The target is an HTH marR-type domain-containing protein from unclassified Candidatus Omnitrophota.

Target sequence: MKREEKGMKKQSSPEKLGFLLQRIMKILRAQGRRVLAEENLTFPQYYALSLLNKKGFWEMSDLKKELLITGAGATGIANHLIKKRLAQRRRSTDDRRVVNIRITDKGKKIIERAFRQRRDYLASNLKRIDADKKKLLMKGLEIFASVLEEDI

Starting minibinder sequence: MSEETRRRIEEAKRIAEEQLEEDGRRYAQRYIRRVEGARSEAERERYLEAFERFARFAREQFN

Computed backbone of the complex, before any changes:
């Protein structure tokens, strides 16, 4: 008699895999959110900062269009980033009516830290797995990923 | 509006609901209102593309 017979009969391999993946991703998501909390950034503010990082130079009007910002409340995101020195406002030398915004070095470091947070968390925890089990884990994940990519 | 456009809207909504906390979900409503209130297919496509970029970012940063 098996103590787990009832539980195993109700938990198939696809169900177990789904739960494992969801559990792991929930933890990884929490790690990614730590940078926002540490820097006191809302998600919309962080998204705006990421846009500035991808394209280092934006006309303010274009950024507002991408963020669907209108009115006084809509400028709060950009002004908040400027107040925190994560972005800076510049008047165009070609047309003084045009105001540009760009990310600062401080802002770039926040984005870089957010990108590294999940990687560094994974690296530190992978070290806690012995070499043989780590190799098995990586191989299994590679096989599964390859199968899923064939369906694409 | 086309069935493909409807699927894109619902997918972006689902991603935003799953990946974001209250501040991000509230902000996603800006995109949703613009997409649903668009007055032409061209306008809707522009707003939907922006919404899809926002939702994709949320998924990629926290997924």
């Amino acid at each position: 008699m098996k103590r787990e017979e009832k539980g195993m009969k109700k938990q198939s391999s696809p169900e177990k895999l789904g739960f494992l993946l969801q559990r792991i991703m929930k933890i990884l998501r929490a790690q990614g959110r730590r940078v926002l909390a540490e820097e006191n950034l809302t998600f919309p503010q962080y998204y705006a900062l990421s846009l500035l990082n991808k394209k280092g130079f934006w006309e303010m009007s274009d950024l507002k269009k991408e963020l669907l910002i209108t009115g006084a409340g809509a400028t709060g995101i950009a002004n908040h980033l400027i107040k925190k020195r994560l972005a800076q406002r510049r008047r165009s030398t070609d047309d003084r009516r045009v105001v540009n915004i760009r990310i600062t070095d401080k802002g770039k470091k926040i984005i870089e830290r957010a990108f590294r947070q999940r990687r560094d968390y994974l690296a530190s925890n992978l070290k806690r797995i012995d070499a043989d089990k780590k190799k098995l884990l990586m191989k299994g994940l590679e096989i599964f990923a390859s199968v899923l990519e064939e369906d694409i | 509006m086309s069935e493909e456009t409807r699927r894109r809207i619902e997918e972006a909504k689902r991603i935003a609901e799953e990946q974001l906390e209250e501040d991000g979900r509230r902000y996603a409503q800006r995109y949703i209102r613009r997409v649903e209130g668009a007055r032409s297919e061209a306008e809707r496509e522009r707003y939907l593309e922006a919404f899809e970029r926002f939702a994709r970012f949320a998924r990629e940063q926290f997924n």

Every structure and outcome here reflects a computed view of the interface, and none was measured in a laboratory.

## Design 1: D23H

The D23H variant was predicted to bind more weakly than the starting design, which remained the template. In binder helix 2, D23 had hydrogen-bonded to the backbone of target F43. Histidine made no lasting contact, and binder Q19 also lost its backbone hydrogen bond to target R33. The bulkier ring probably could not reproduce the carboxylate's bonding geometry.

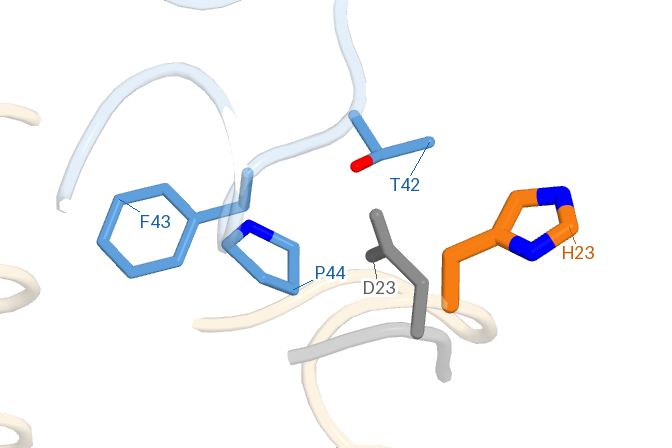
D23H near target T42, F43 and P44, with the old side chain gray, the new one orange and target residues blue. In every panel, a dashed line is a polar contact in that particular model; the text follows the consensus of the predictions, so the two can differ.

## Design 2: Q19T/E60R

Against the template, Q19T/E60R had about the same predicted affinity and was not carried forward. Threonine in helix 1 gave up the backbone hydrogen bond to target R33, while arginine in helix 3 reached target F115 from a previously unengaged position. Binder Y27 gained contact with target F43 and binder Q61 bonded to the backbone of target G32, but binder D23 lost its hydrogen bond. Gains and losses may have cancelled.

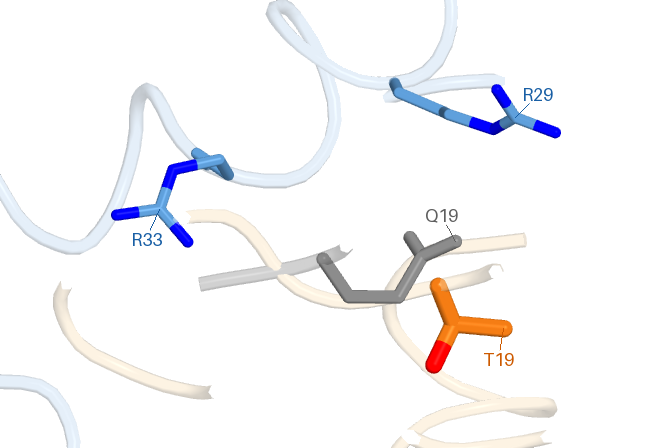
Q19T beside target R29 and R33.

## Design 3: D23L/F57L

With D23L/F57L, predicted affinity fell sharply, and the template was kept. No reliable bound arrangement emerged. Leucine could not supply the side-chain hydrogen bond of D23, and in helix 3 it replaced a broad ring that had rested against target F43, Y46, Y47 and S50. Either change could have been responsible.

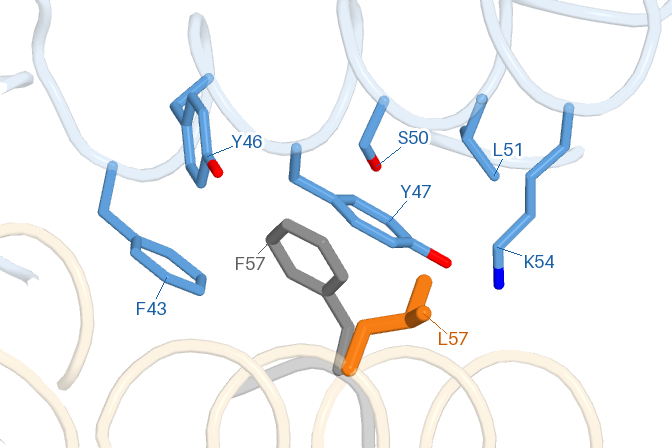
F57L, overlaid on the template's pose, with target F43, Y46, Y47 and S50.

## Design 4: Y27Q

Y27Q gave an improved binder in the prediction and became the template. In helix 2, tyrosine had touched target P44 and I77 and hydrogen-bonded to the backbone of target L67. Glutamine gave up I77 but preserved the other interactions, and binder D23 now settled against target T42 and P44. The slimmer, flexible side chain may have let the helix seat better while still reaching its polar partner.

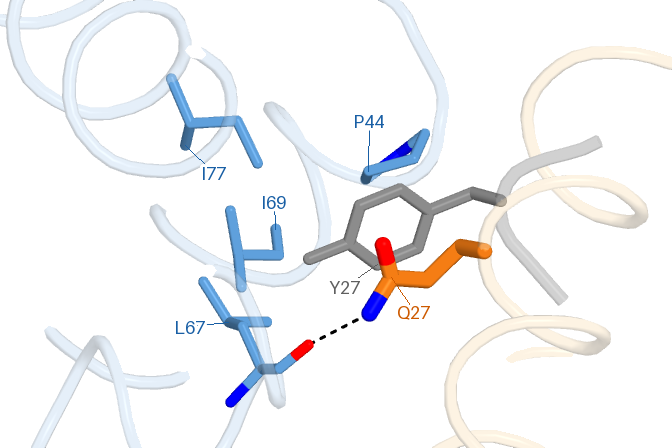
Y27Q among target P44, L67, I69 and I77.

## Design 5: Q27N/Q61A

Compared with the template, Q27N/Q61A was predicted to bind far more weakly and was discarded. The complex could not be modelled with confidence. Asparagine, a methylene shorter than glutamine, may have fallen short of the target L67 backbone. Alanine in helix 3 removed the side chain that had both leaned on and hydrogen-bonded to target Y46. The two effects could not be separated.

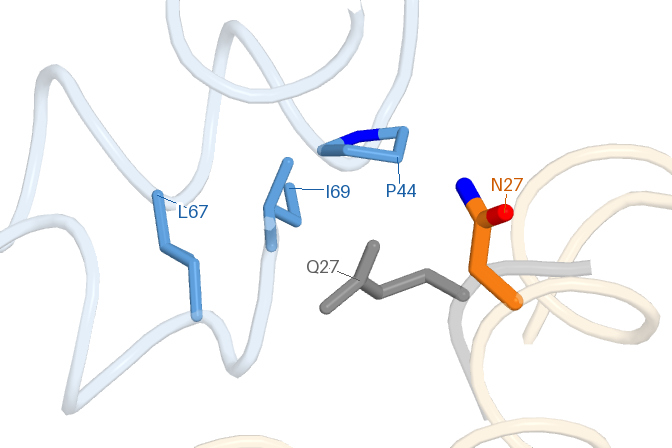
Q27N, overlaid on the template's pose, with target P44, L67 and I69.

## Design 6: F57Q

When the binder carried F57Q, its expected affinity dropped steeply, so the template stood. No dependable binding mode was found. Because this mutation came alone, it implicated F57 directly: a flexible, polar amide apparently could not replace a flat, nonpolar ring against target F43, Y46 and Y47.

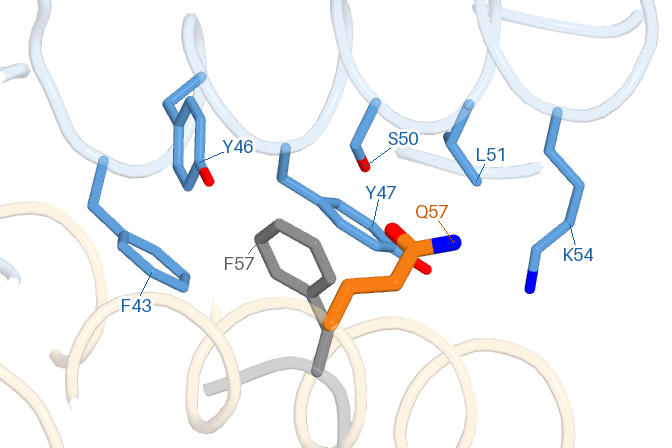
F57Q, overlaid on the template's pose, with target F43, Y46, Y47 and S50.

## Design 7: R53N

The prediction for R53N was an impaired binder, and arginine was retained. From helix 3, R53 had formed a salt bridge with target E66. Asparagine still hydrogen-bonded to that glutamate, and binder F62 gained a backbone hydrogen bond to target R118. Neutral hydrogen bonds seemed a poor exchange for the attraction between opposite charges.

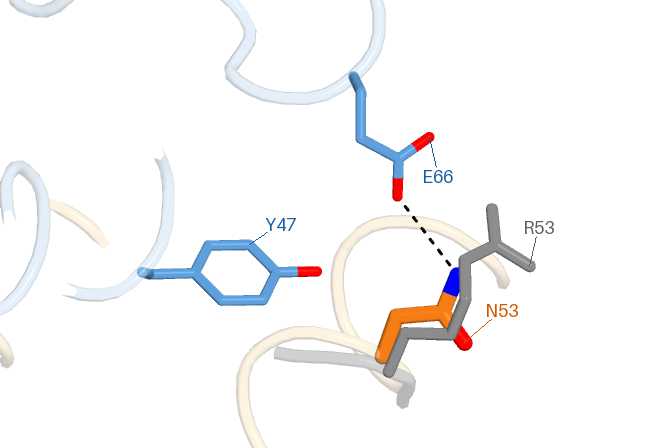
R53N near target Y47 and E66.

## Design 8: A58Y

Set against the template, A58Y showed weaker predicted binding and was rejected. Tyrosine touched target F43, as alanine had from this helix 3 position. However, binder loop residue L20 lost contact with F43, and binder D23 with target T42. The large ring probably crowded a spot that was already adequately filled.

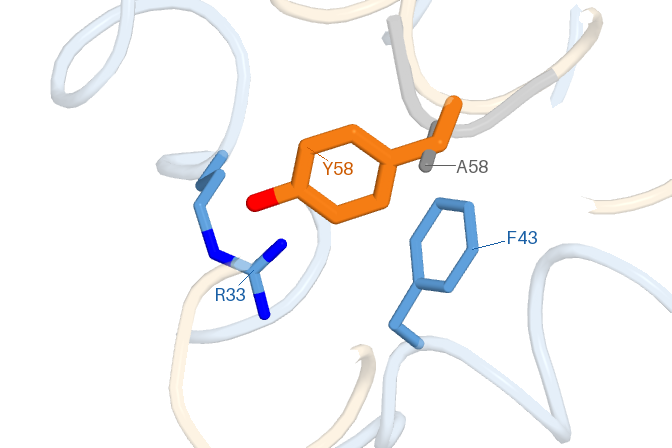
A58Y beside target R33 and F43.

## Design 9: Q19L/A50Y

With Q19L/A50Y, predicted affinity rose, and this design became the template. In the previous template, Q19 had only grazed target R29 and R33. Leucine lay against R29 and made a backbone hydrogen bond to R33. In helix 3, A50 had scarcely reached target Y47 and E66, whereas tyrosine rested on target K65 and E66. Binder F62 also gained a backbone hydrogen bond to target R29.

Long charged side chains have nonpolar stems that leucine or an aromatic ring can cover. This may explain the gain, although neither mutation was tested alone.

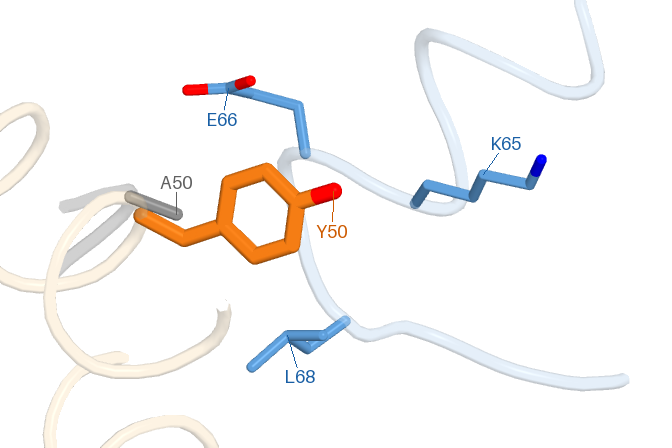
A50Y with target K65, E66 and L68.

## Design 10: Q27D

Q27D yielded a severely impaired binder in the prediction, with no trustworthy placement on the target, and was dropped. Q27 had touched target P44 and bonded to the backbone of target L67. Aspartate is shorter, negatively charged and unable to donate a side-chain hydrogen bond. Together with the asparagine variant, this suggested a need for the reach and donor group shared by glutamine and tyrosine.

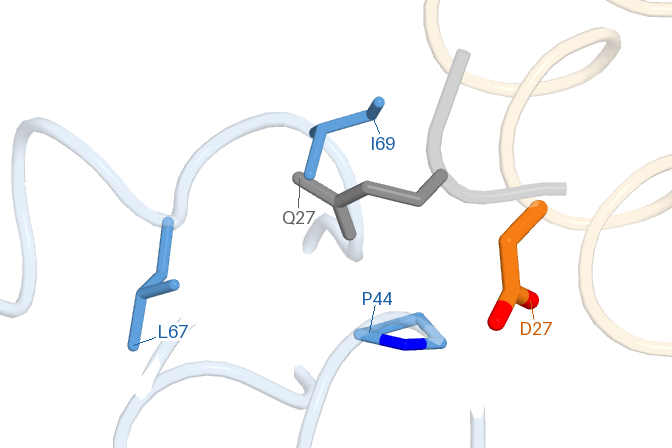
Q27D near target P44, L67 and I69.

## Design 11: Y31I/Y50W

Relative to the template, Y31I/Y50W was predicted to bind much more weakly and was set aside. In helix 2, Y31 had bonded to the backbone of target E66 and contacted target L68; isoleucine touched target I69 instead. Tryptophan at binder position 50 left target K65, spread across target Y47, E66, L67 and L68, and bonded to the E66 backbone.

Binder R34 traded its contact with target L68 for a hydrogen bond to the I69 backbone. Binder D23 lost target P44, and binder Q27 lost its bond to target L67. The pair apparently shifted helix 2 from its seat, at a cost that tryptophan's broader contact did not repay.

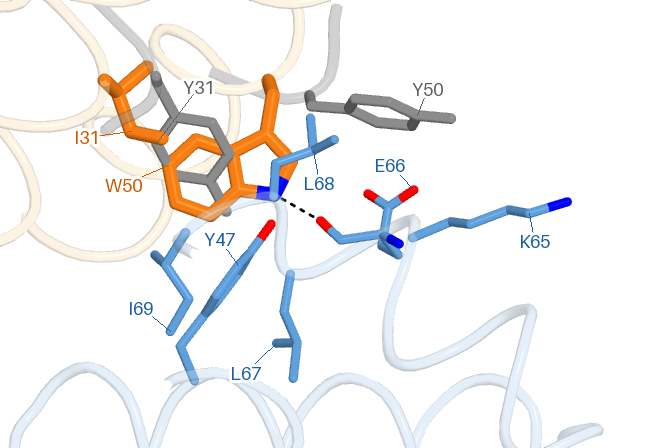
Y31I/Y50W with target Y47 and K65 through I69.

## Design 12: F57Y

When F57Y was introduced, expected affinity fell drastically, and the template was unchanged. The prediction did not settle on a convincing complex, although tyrosine adds only a hydroxyl. The site formed by target F43, Y46, Y47 and S50 may have lacked room for that group, or buried it without a hydrogen-bonding partner.

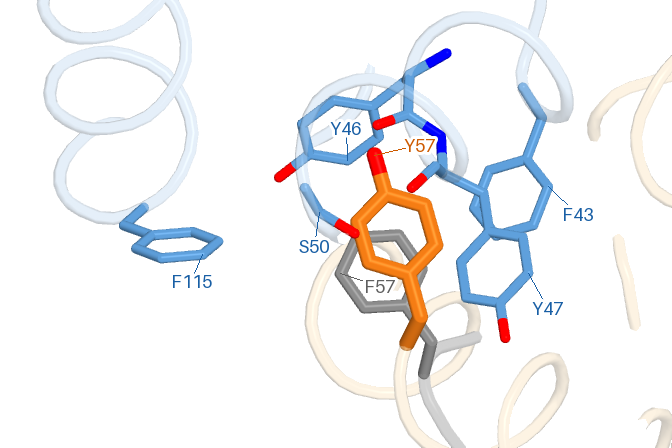
F57Y, overlaid on the template's pose, with target F43, Y46, Y47 and S50.

## Design 13: A58G

The A58G variant was a poorer binder by prediction, so alanine stayed. Without the methyl group, the position only brushed target F43, and binder Q61 lost a backbone hydrogen bond to target R118. Glycine also tends to destabilize helices. Since tyrosine had fared worse too, alanine appeared to fill the space without crowding it.

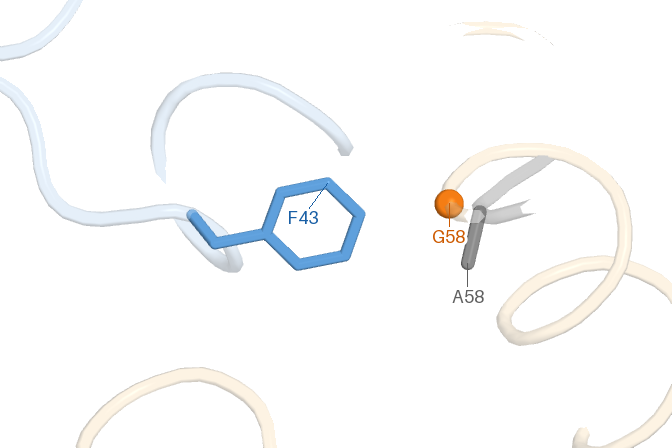
A58G next to target F43.

## Design 14: L19R/Y50N

Beside the template, L19R/Y50N had far weaker predicted binding and was not kept. No credible bound structure was obtained. Arginine put a positive charge where leucine had met target R29 and R33, inviting repulsion, and asparagine removed the ring covering target K65 and E66. Both explanations were plausible, and neither was isolated.

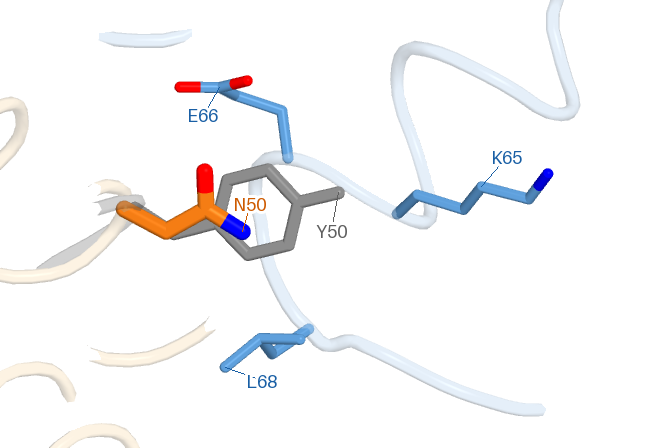
Y50N, overlaid on the template's pose, with target K65, E66 and L68.

## Design 15: Q61Y

With Q61Y, predicted affinity increased, and the variant became the template. Near the end of helix 3, glutamine had contacted and hydrogen-bonded to target Y46, with a backbone bond to target R118. Tyrosine gave up those hydrogen bonds but nestled among target G32, L36, F43, Y46, A114 and Q117, bonding to the G32 backbone. It probably filled a largely nonpolar hollow while satisfying its hydroxyl.

Binder F62 switched its backbone hydrogen bond from target R29 to R118, and binder N63 bonded to R29. Binder D23 lost its bond to the target F43 backbone, which was evidently dispensable in this setting.

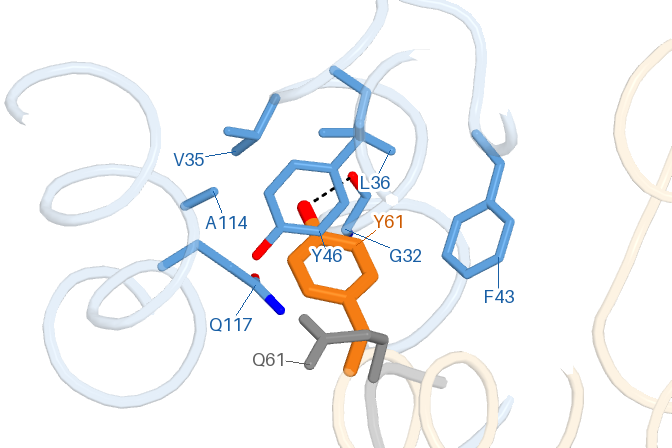
Q61Y among target G32, L36, F43, Y46, A114 and Q117.

## Design 16: Y31H/F62Y

Y31H/F62Y gave a greatly impaired binder in the prediction, leaving the template in place. The binder's position on the target became uncertain. The shorter histidine may have missed the target E66 backbone that Y31 had reached. At the end of helix 3, tyrosine added a hydroxyl to a ring that had lain against target R29, R33 and F43, perhaps with too little room. Either mutation could account for the loss.

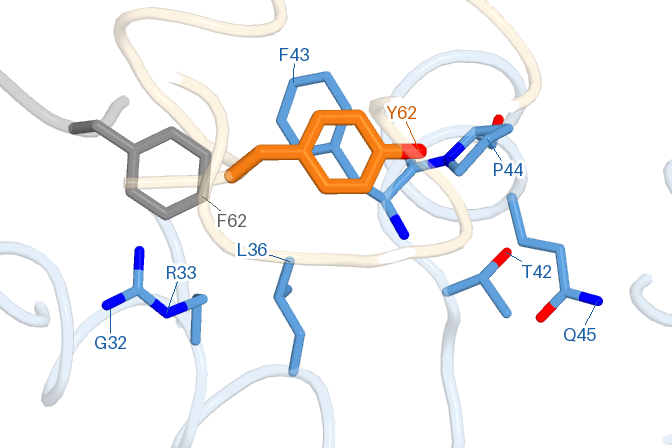
F62Y, overlaid on the template's pose, with target G32, R33, L36 and F43.

## Design 17: R53A/F57W

Against the template, R53A/F57W was predicted to bind far less well and was rejected. No well-defined complex emerged. Alanine removed the salt bridge to target E66, while tryptophan enlarged the ring facing target F43, Y46, Y47 and S50. Earlier single mutations had shown both positions to be sensitive, so both may have contributed.

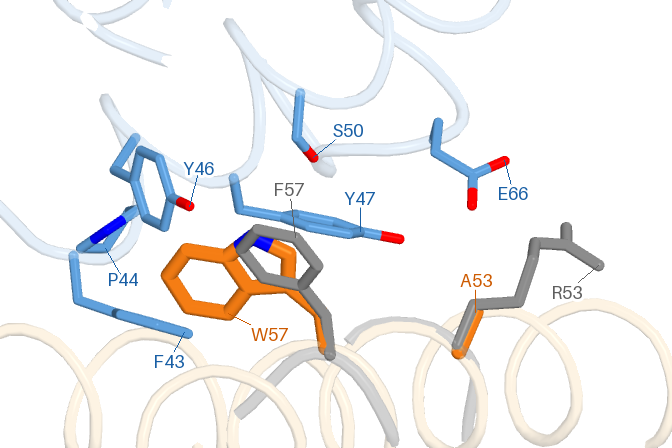
R53A/F57W, overlaid on the template's pose, with target F43, Y46, Y47, S50 and E66.

## What the predictions favored

The best design was design 15, carrying Q19L/Y27Q/A50Y/Q61Y. Its interface was modelled with confidence, and its predicted binding was far better than that of the starting design.

Final sequence: MSEETRRRIEEAKRIAEELLEEDGRRQAQRYIRRVEGARSEAERERYLEYFERFARFAREYFN

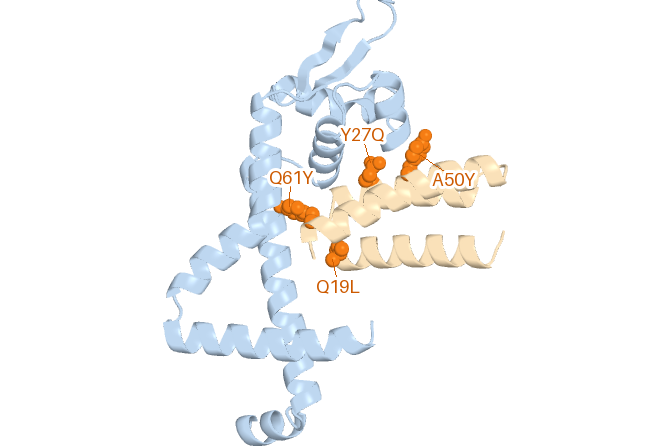
The final complex, with the target pale blue, the binder pale orange and side chains that differ from the start as orange spheres.

The predictions favored a closely fitted nonpolar core around target F43, Y46 and Y47, supplied by binder L20, F54, F57, A58, Y61 and F62. Position 57 preferred phenylalanine to everything else tried, position 58 suited a small methyl group, and position 61 rewarded a tyrosine that reached the target G32 backbone.

Along target K65 to L68, they favored polar side chains with enough reach: binder Q27 and Y31 for backbone hydrogen bonds, and a positive R53 for target E66. Binder R34 and Y47 covered target L68, and binder D23 sat against target T42 and P44. Binder L19 and Y50, beneficial as a pair, lay along charged target side chains, while binder E18 and E21 formed salt bridges with target R29 and R33, respectively.

On the binder, the predictions argued against replacing F57 even with tyrosine, placing a large ring or glycine at 58, shortening the side chain at 27, putting histidine at 23, or removing the charge at 53. Less certainly, because these mutations came in pairs, they also discouraged arginine at 19, tyrosine at 62, and the replacement of Y31 or Y50.